Fitting a nanobody to a Flavobacteriaceae toxin

A histidine on one helix of this Flavobacteriaceae toxin lies where a phenylalanine, a glutamate and a tyrosine of the starting nanobody meet. Around it spreads a mostly helical site with a short stretch of strand. The structures and binding effects described here are computed predictions, not measurements.

The target sequence, possibly a single domain of the toxin, is: MGNYKLSSRATVDISDIYMYGINKFGVKLSKSYVLELHQNLNLLIKHKELWRPAFYIKNGLFKYSYKSHIIFFVEDEHFVFISRILHKTMDFRSHL

The starting binder is: QVQLQESGGGLVAAGGSLRLSCAASGNIFTILTTGWYRQAPGKERELVASIGIFGETGYADSVKGRFTISRDNAKNTVYLAMASLKPEDTAVYYCAASRLYIPGDLELFARADHYWGQGTQVTVSS

Computed backbone of the complex, before any changes:
């Protein structure tokens, strides 16, 4: 059983997603989306078969897609380190 | 604006228990993480526990196993249940809230901007 940790940038990414969602869709839908992201972070640590390599960006980097966002992470000895959570339309190389 | 109101402090004998409450009002939808700090006389303020909006918790080693942070979303209230209290737990306890989602990571939470409560005194007699 593994755990995950958010990088400082990933905490900002989630907060930005939340605030964007409030402005665009309202509090209820934005909170639901962030809850779903949280749930998917917990799922990906339990299910390595969901991991996709992103080695073309950075050696050892993995990705997992959820709706409009891609979760980028690396595996550590004892946990999964969430590097960034970026919108799928972004240039990932400039953010990683 | 967010307002935080602490309550539940007081005088308690060593080995006793107290439960602190932090009620949030105002623009509460911006709060994603809440924490409890304490400050003893002549000491720097210390973050002792945090909780995210989905229930993720973190604790300082000095209180782990004795303090429990929890939340009641219906009441917009975060609690700190303190058990097995020691004289060194004597301090003013402050509720703090952040608009950043920082589940269980006290170090990151301590670096964020906070909304602050006014504090509630906890005194543990020997």
């Amino acid at each position: 059983m593994g755990n995950y940790k958010l990088s400082s940038r990933a905490t900002v990414d989630i907060s930005d997603i939340y605030m964007y969602g409030i402005n665009k869709f309202g509090v209820k839908l934005s909170k639901s989306y962030v809850l779903e992201l949280h749930q998917n972070l917990n799922l990906l640590i339990k299910h390595k078969e969901l991991w996709r390599p992103a080695f073309y960006i950075k050696n050892g980097l993995f990705k997992y897609s959820y709706k409009s966002h891609i979760i980028f992470f690396v595996e550590d000895e004892h946990f999964v380190f969430i590097s960034r959570i970026l919108h799928k339309t972004m240039d990932f190389r400039s953010h990683l | 604006q967010v307002q935080l109101q602490e309550s539940g402090g007081g005088l308690v004998a060593a080995g006793g228990s107290l439960r602190l409450s932090c009620a949030a009002s105002g623009n509460i939808f911006t709060i994603l993480t809440t924490g409890w700090y304490r400050q003893a006389p002549g000491k720097e303020r210390e973050l002792v526990a945090s909780i995210g909006i989905f229930g993720e918790t973190g604790y300082a080693d000095s209180v782990k196993g004795r303090f429990t942070i929890s939340r009641d979303n219906a009441k917009n209230t975060v609690y700190l249940a303190m058990a097995s209290l020691k004289p060194e737990d004597t301090a003013v306890y402050y509720c703090a809230a952040s608009r950043l989602y920082i589940p269980g990571d006290l170090e990151l939470f301590a670096r964020a901007d906070h909304y602050w409560g006014q504090g509630t005194q906890v005194t543990v007699s020997s």

Residues are numbered sequentially along each chain, not by an antibody scheme. The binder reaches the target through its loops CDR1, CDR2 and CDR3, and each design is built from the best design so far and compared with it.

The binder's Phe54, in CDR2, rests against the target's Val34, Leu35 and His38. Does changing phenylalanine 54 to leucine favour binding or disfavour it?

Result: It is predicted to disfavour it, and the binder cannot be placed with confidence. Leucine is still hydrophobic, but it may cover this helical patch less well than a broad, flat ring.

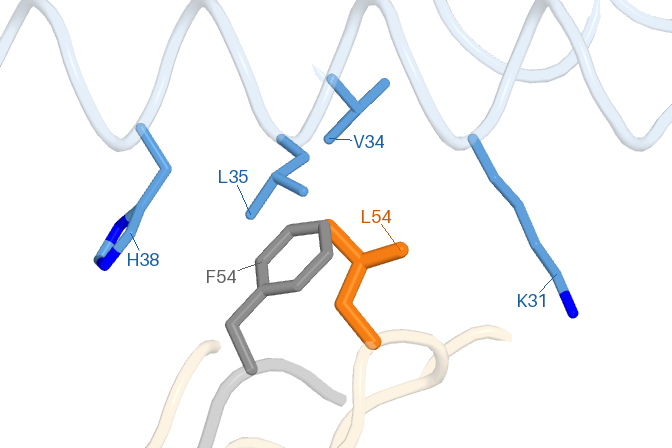
Phenylalanine 54 (gray) to leucine (orange), with the target's Lys31, Val34, Leu35 and His38 in blue. These views use one predicted model apiece and draw its polar contacts as dashes; only those that persist from model to model count as bonds in the text.

Tyrosine keeps the ring that meets those target residues and adds a hydroxyl. Is phenylalanine 54 to tyrosine expected to keep, gain or lose binding?

Result: It is expected to lose binding, with no reliable pose. The hydroxyl may have to shed water near nonpolar side chains without finding a hydrogen-bond partner.

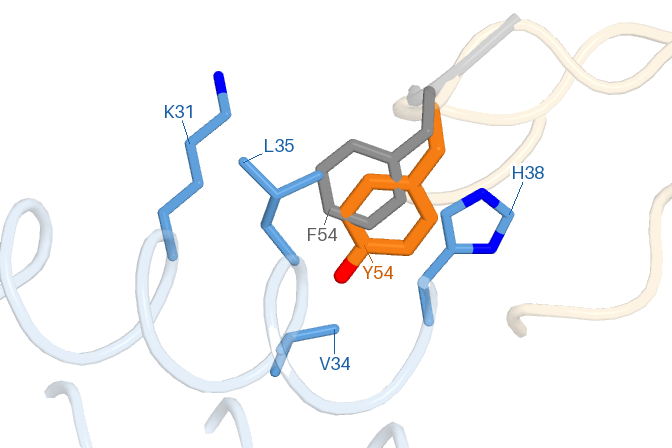
Phenylalanine 54 to tyrosine, laid onto the earlier pose beside the target's Val34, Leu35 and His38.

In CDR1, Leu32 lies against the target's Ser15 and Tyr18. How would you summarise the binding consequence of leucine 32 to glutamate?

Result: Predicted binding is reduced, and the arrangement becomes uncertain. A carboxylate is costly to bury and probably a poor substitute for hydrocarbon beside Tyr18.

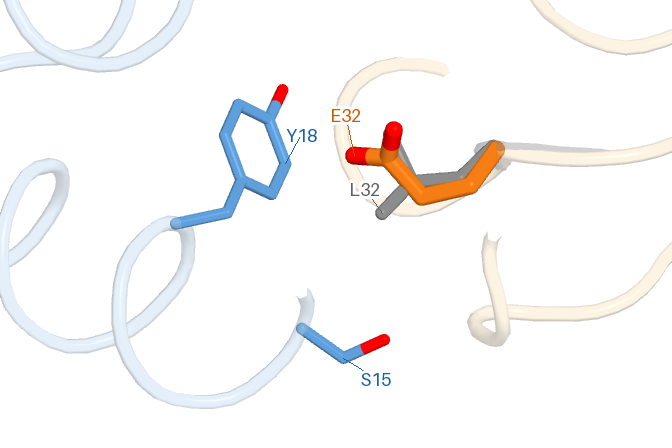
Leucine 32 to glutamate, laid onto the earlier pose beside the target's Ser15 and Tyr18.

Pro103, in CDR3, touches Leu6 on the target's strand. Should you prioritize proline 103 to arginine when choosing which binders to make?

Result: No; predicted binding falls sharply, and no convincing pose emerges. A long, charged side chain probably suits Leu6 poorly, and the loop may also miss proline's rigidity.

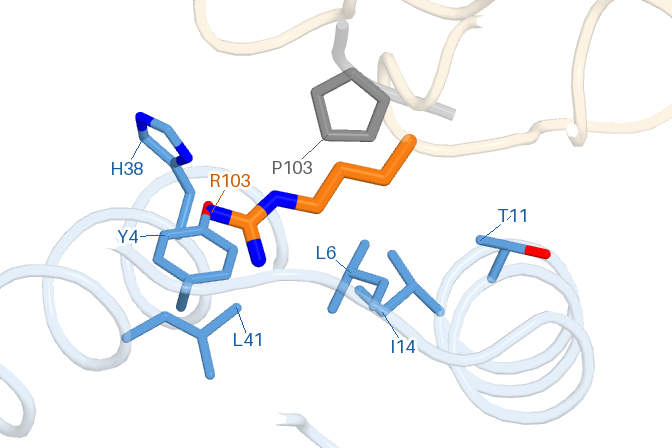
Proline 103 to arginine, overlaid on the earlier pose near the target's Tyr4, Leu6 and Thr11.

Next along the loop, Ile102 leans on the target's Thr11. Does isoleucine 102 to leucine bring about stronger binding?

Result: No; computed binding roughly matches the starting design, which stays the best so far. Leucine also meets Thr11, so this contact seems to accept either shape.

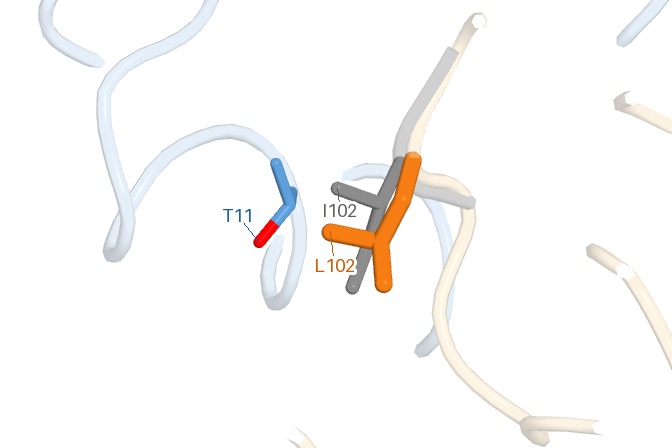
Isoleucine 102 to leucine, beside the target's Thr11.

Return to Phe54 and its target partners Val34, Leu35 and His38. Does phenylalanine 54 to arginine favour binding or disfavour it?

Result: The prediction strongly disfavours it and offers no trustworthy pose. The replacement removes the ring and brings charge to a largely nonpolar patch, probably a double penalty.

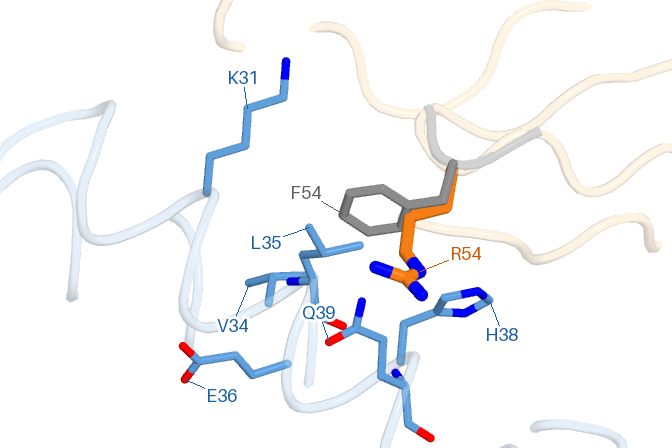
Phenylalanine 54 to arginine, overlaid on the earlier pose near the target's Val34, Leu35 and His38.

Leu108, in CDR3, only grazes the target's Leu6, Ser8 and Thr11. Would you expect leucine 108 to phenylalanine to keep, gain or lose binding?

Result: It is predicted to lose binding, and its placement is unclear. Such light contacts do not explain the loss, though a bulkier ring might disturb the loop.

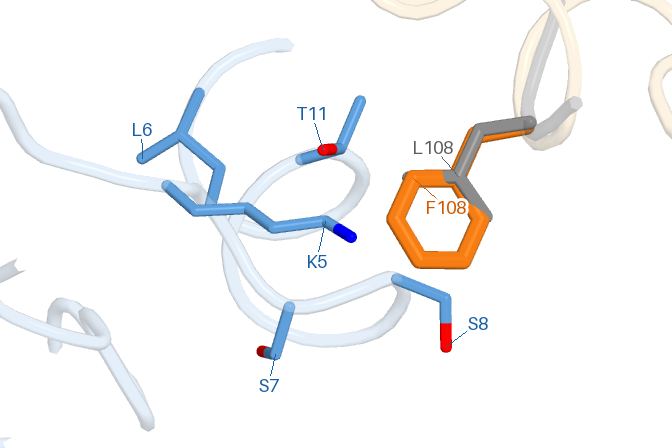
Leucine 108 to phenylalanine, near the target's Leu6, Ser8 and Thr11.

Ile53, in CDR2, just brushes the target's Lys31. What is the binding consequence of isoleucine 53 to leucine?

Result: Predicted binding is enhanced, and the replacement is carried forward. Both Leu53 and its neighbour Phe54 now press against Lys31. Moving the side chain's branch away from the backbone may let them settle on the lysine's hydrocarbon stem.

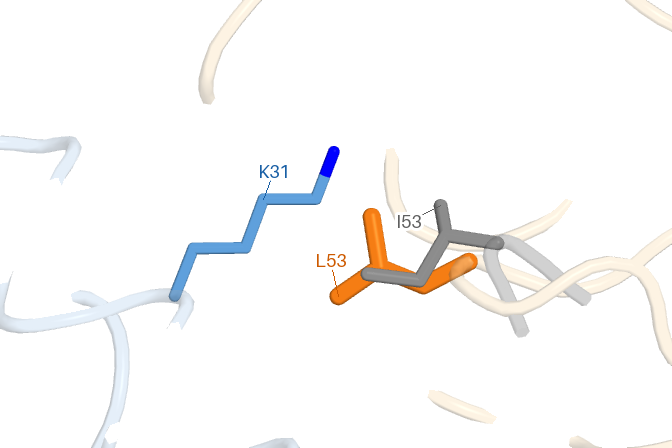
Isoleucine 53 to leucine, beside the target's Lys31.

Tyr101, in CDR3, sits against the target's Leu6 and Ile14, with a backbone hydrogen bond to Ser15 and a hydrogen bond to His38. Does tyrosine 101 to histidine deserve priority?

Result: No; modelled binding falls steeply. The binder shifts, and His101 lies against the target's Tyr4, bonding to it backbone to backbone and also hydrogen-bonding to Asn42. The binder's Thr30 leaves the target's Met19, while Leu53 and Phe54 leave Lys31. A smaller, more polar ring seems unable to hold the original hydrophobic seat, and new hydrogen bonds do not compensate.

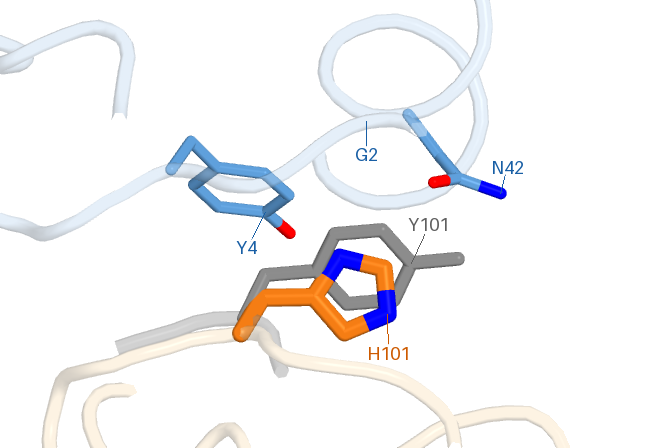
Tyrosine 101 to histidine, with the old binder laid onto the new pose near the target's Gly2, Tyr4 and Asn42.

Glu56, in CDR2, lies against the target's His38. Does glutamate 56 to isoleucine bring stronger binding than the best design so far?

Result: No; predicted binding weakens greatly. Ile56 still touches His38, but Phe54 loses the target's Lys31, and the binder's Arg99 loses a backbone hydrogen bond to Ser15. Contact alone seems insufficient here, and a flexible, polar side chain may fit better.

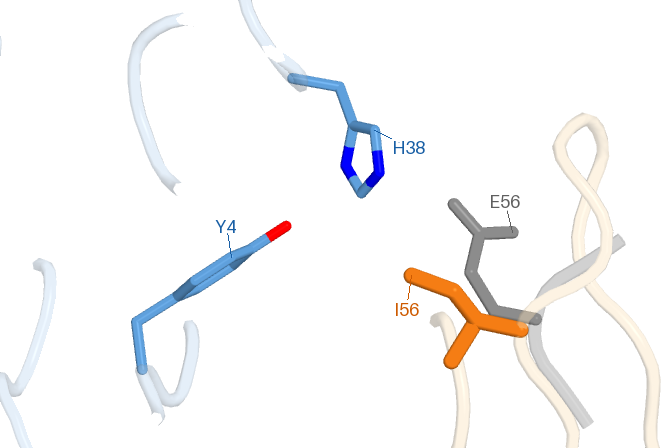
Glutamate 56 to isoleucine, near the target's Tyr4 and His38.

Phe29, in CDR1, makes a backbone hydrogen bond to the target's Tyr18. Does phenylalanine 29 to aspartate favour binding or disfavour it?

Result: It is predicted to favour it, so Asp29 joins Leu53. The bond to Tyr18 survives and Asp29 meets the target's Val27, although Arg99 loses its backbone bond to Ser15. These contacts do not clearly explain the gain; perhaps a small polar residue suits a partly exposed position.

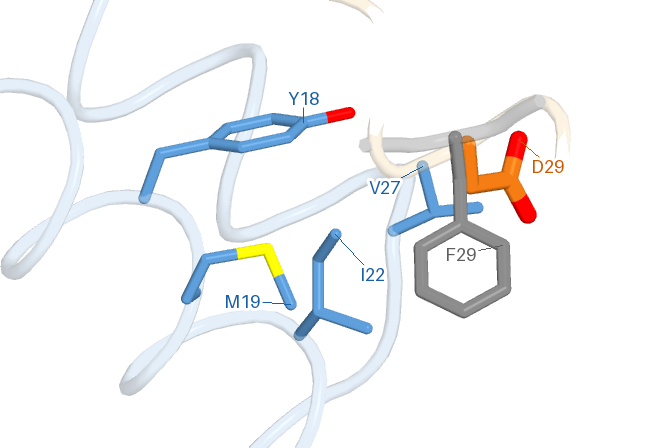
Phenylalanine 29 to aspartate, among the target's Tyr18, Met19, Ile22 and Val27.

Tyr101 still covers the target's Leu6 and Ile14 and bonds to Ser15 and His38. Is tyrosine 101 to serine expected to keep, gain or lose binding?

Result: A large loss is expected, with no dependable pose. Serine has a hydroxyl but lacks the ring's reach and bulk, which suggests that filling this hydrophobic space matters.

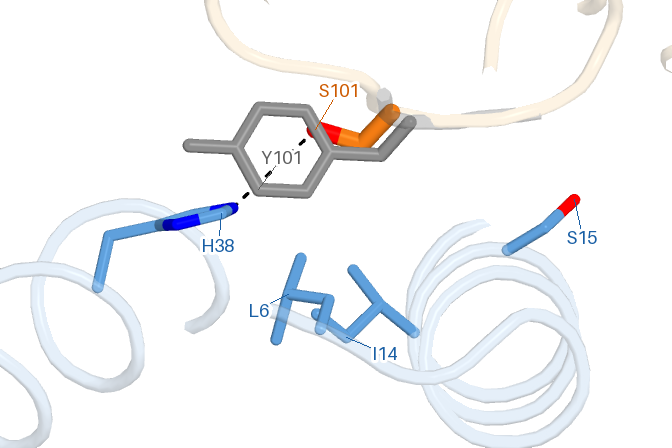
Tyrosine 101 to serine, among the target's Leu6, Ile14, Ser15 and His38.

Ile102 remains against the target's Thr11. How would you summarise the effect of isoleucine 102 to serine?

Result: Computed binding is reduced. Ser102 makes no lasting contact, although the binder's Leu100 now meets Thr11. Since leucine is tolerated at 102, the position appears to need nonpolar bulk more than an exact shape.

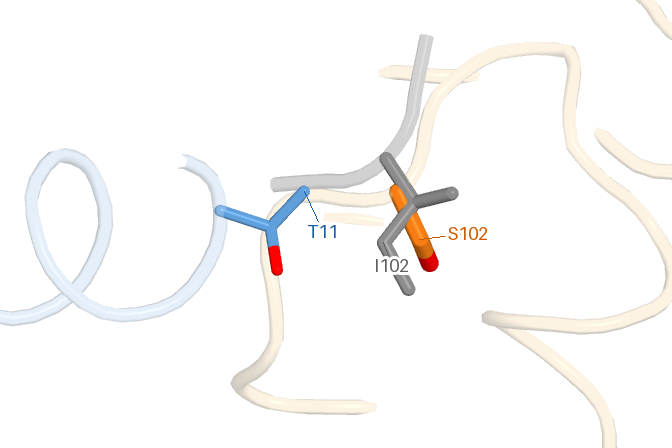
Isoleucine 102 to serine, beside the target's Thr11.

Phe54 meets the target's Val34, Leu35 and His38, while Ile102 meets Thr11. Should you prioritize a design combining phenylalanine 54 to tyrosine with isoleucine 102 to leucine?

Result: No; predicted binding drops a long way, and the pose is unresolved. The earlier single replacements point toward the tyrosine, but they come from a different background, so the leucine may contribute here too.

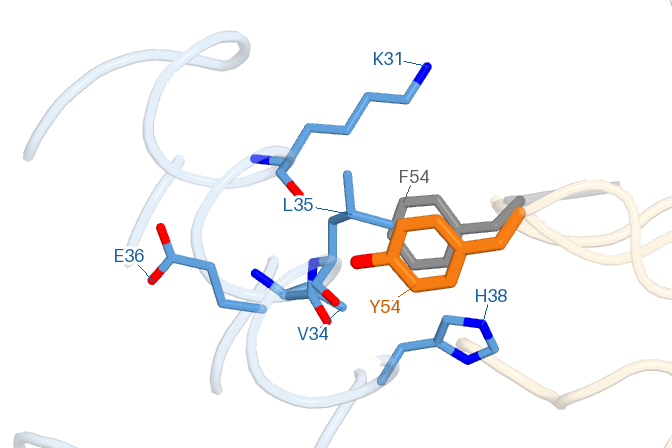
Phenylalanine 54 to tyrosine in the combined design, laid onto the earlier pose near the target's Val34, Leu35 and His38.

In the best design so far, Leu53 makes only light contact with the target's Lys31. Does leucine 53 to methionine strengthen binding?

Result: No; modelled binding is about the same, and leucine stays. Met53 reaches the target's Tyr18 instead, apparently trading one modest contact for another.

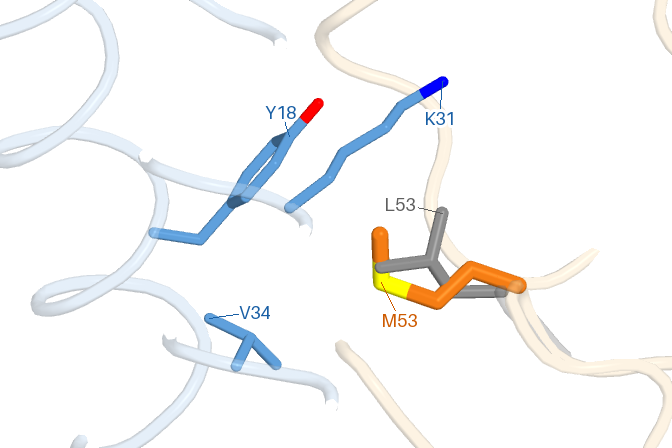
Leucine 53 to methionine, near the target's Tyr18, Lys31 and Val34.

Asp113, in CDR3, has no persistent contact with the target. Does aspartate 113 to asparagine favour binding or disfavour it?

Result: Neither, the prediction suggests, and aspartate is retained. Asn113 also stays clear of the target, so this charge probably matters little to the interface.

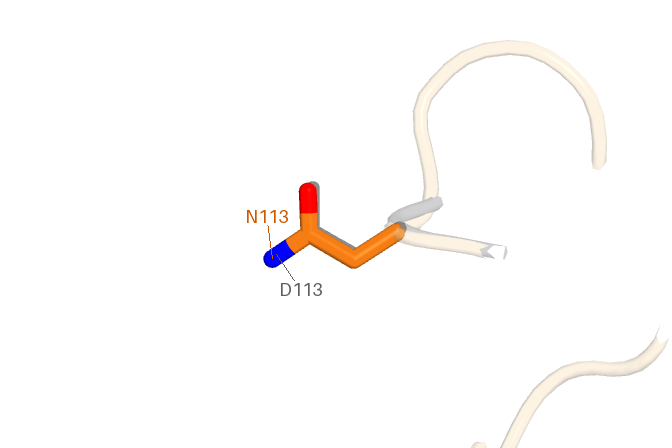
Aspartate 113 to asparagine, with no target residue close enough to draw.

Consider Glu56 again, lying against the target's His38. Would you expect glutamate 56 to glutamine to keep, gain or lose binding?

Result: It is predicted to gain binding, and Gln56 is kept with Asp29 and Leu53. It only skims His38, but the binder's Tyr101 now reaches the target's Val34. Unlike isoleucine, glutamine removes the charge while preserving length and polarity, which may let nearby side chains settle more closely.

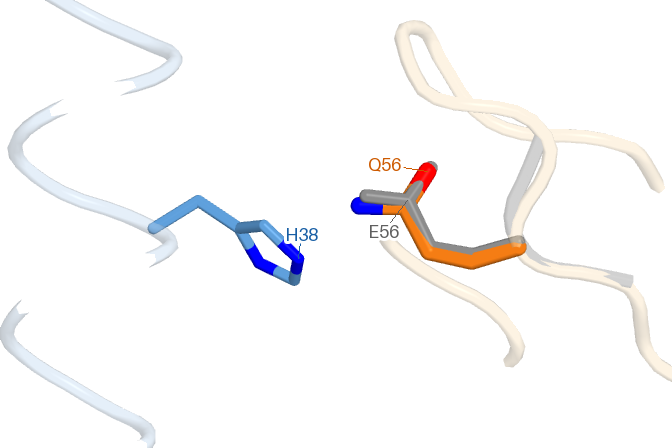
Glutamate 56 to glutamine, beside the target's His38.

Thr33, in CDR1, has no stable target contact, whereas Tyr101 touches the target's Leu6, Ile14 and Val34 and bonds to Ser15 and His38. What is the binding consequence of threonine 33 to serine together with tyrosine 101 to phenylalanine?

Result: Predicted binding is enhanced, and both replacements are kept. Ser33 remains out of steady contact. Phe101 preserves the hydrophobic contacts and the backbone bond to Ser15 but gives up the bond to His38. The binder's Gln56 now hydrogen-bonds to that histidine, and Pro103 gains contact with the target's Tyr4. Glutamine may be taking over the missing hydroxyl's role, but neither replacement is tested alone, so neither can claim the gain.

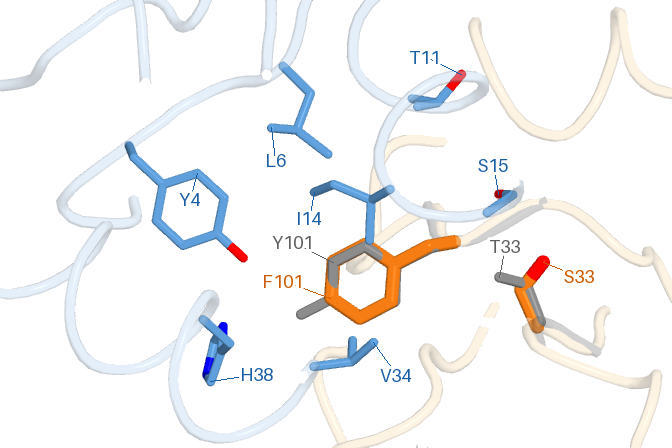
Tyrosine 101 to phenylalanine and threonine 33 to serine, with the target's Tyr4, Leu6, Ile14, Ser15, Val34 and His38.

This design is the best overall, carrying Asp29, Ser33, Leu53, Gln56 and Phe101. Its predicted binding is far better than that of the start, and its interface is modelled with confidence.

The final sequence is: QVQLQESGGGLVAAGGSLRLSCAASGNIDTILSTGWYRQAPGKERELVASIGLFGQTGYADSVKGRFTISRDNAKNTVYLAMASLKPEDTAVYYCAASRLFIPGDLELFARADHYWGQGTQVTVSS

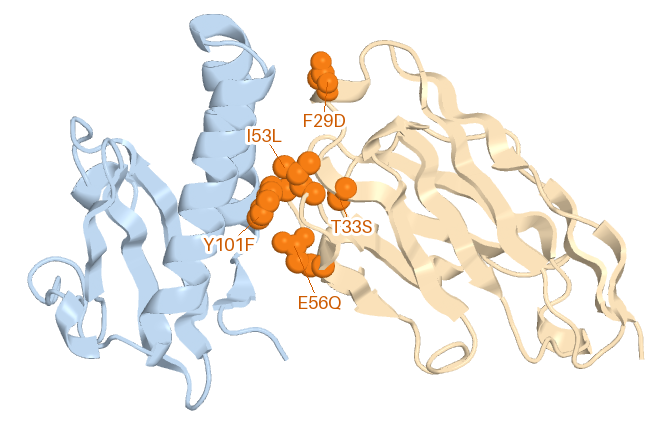
The whole final complex, with the target pale blue, the binder pale orange and the side chains that differ from the start as orange spheres.

What, then, does this target want from a binder? The predictions favour an interface built on aromatic rings: Phe54 against the target's Lys31, Val34, Leu35 and His38, and phenylalanine or tyrosine at 101 against Leu6, Ile14 and Val34. Around them they favour nonpolar support, with Leu32 on the target's Tyr18, leucine or methionine at 53, isoleucine or leucine at 102 beside Thr11, and Pro103 on the strand. Polar side chains have their places too, with glutamine preferred at 56, beside the target's His38, and aspartate over phenylalanine at 29.

The predictions argue against the charged replacements tried at binder positions 32, 54 and 103, against smaller polar residues at 101 and 102, and against isoleucine at 56 or phenylalanine at 108. At 54, even leucine and tyrosine fall short, so the favoured choice is to keep phenylalanine and adjust its neighbours.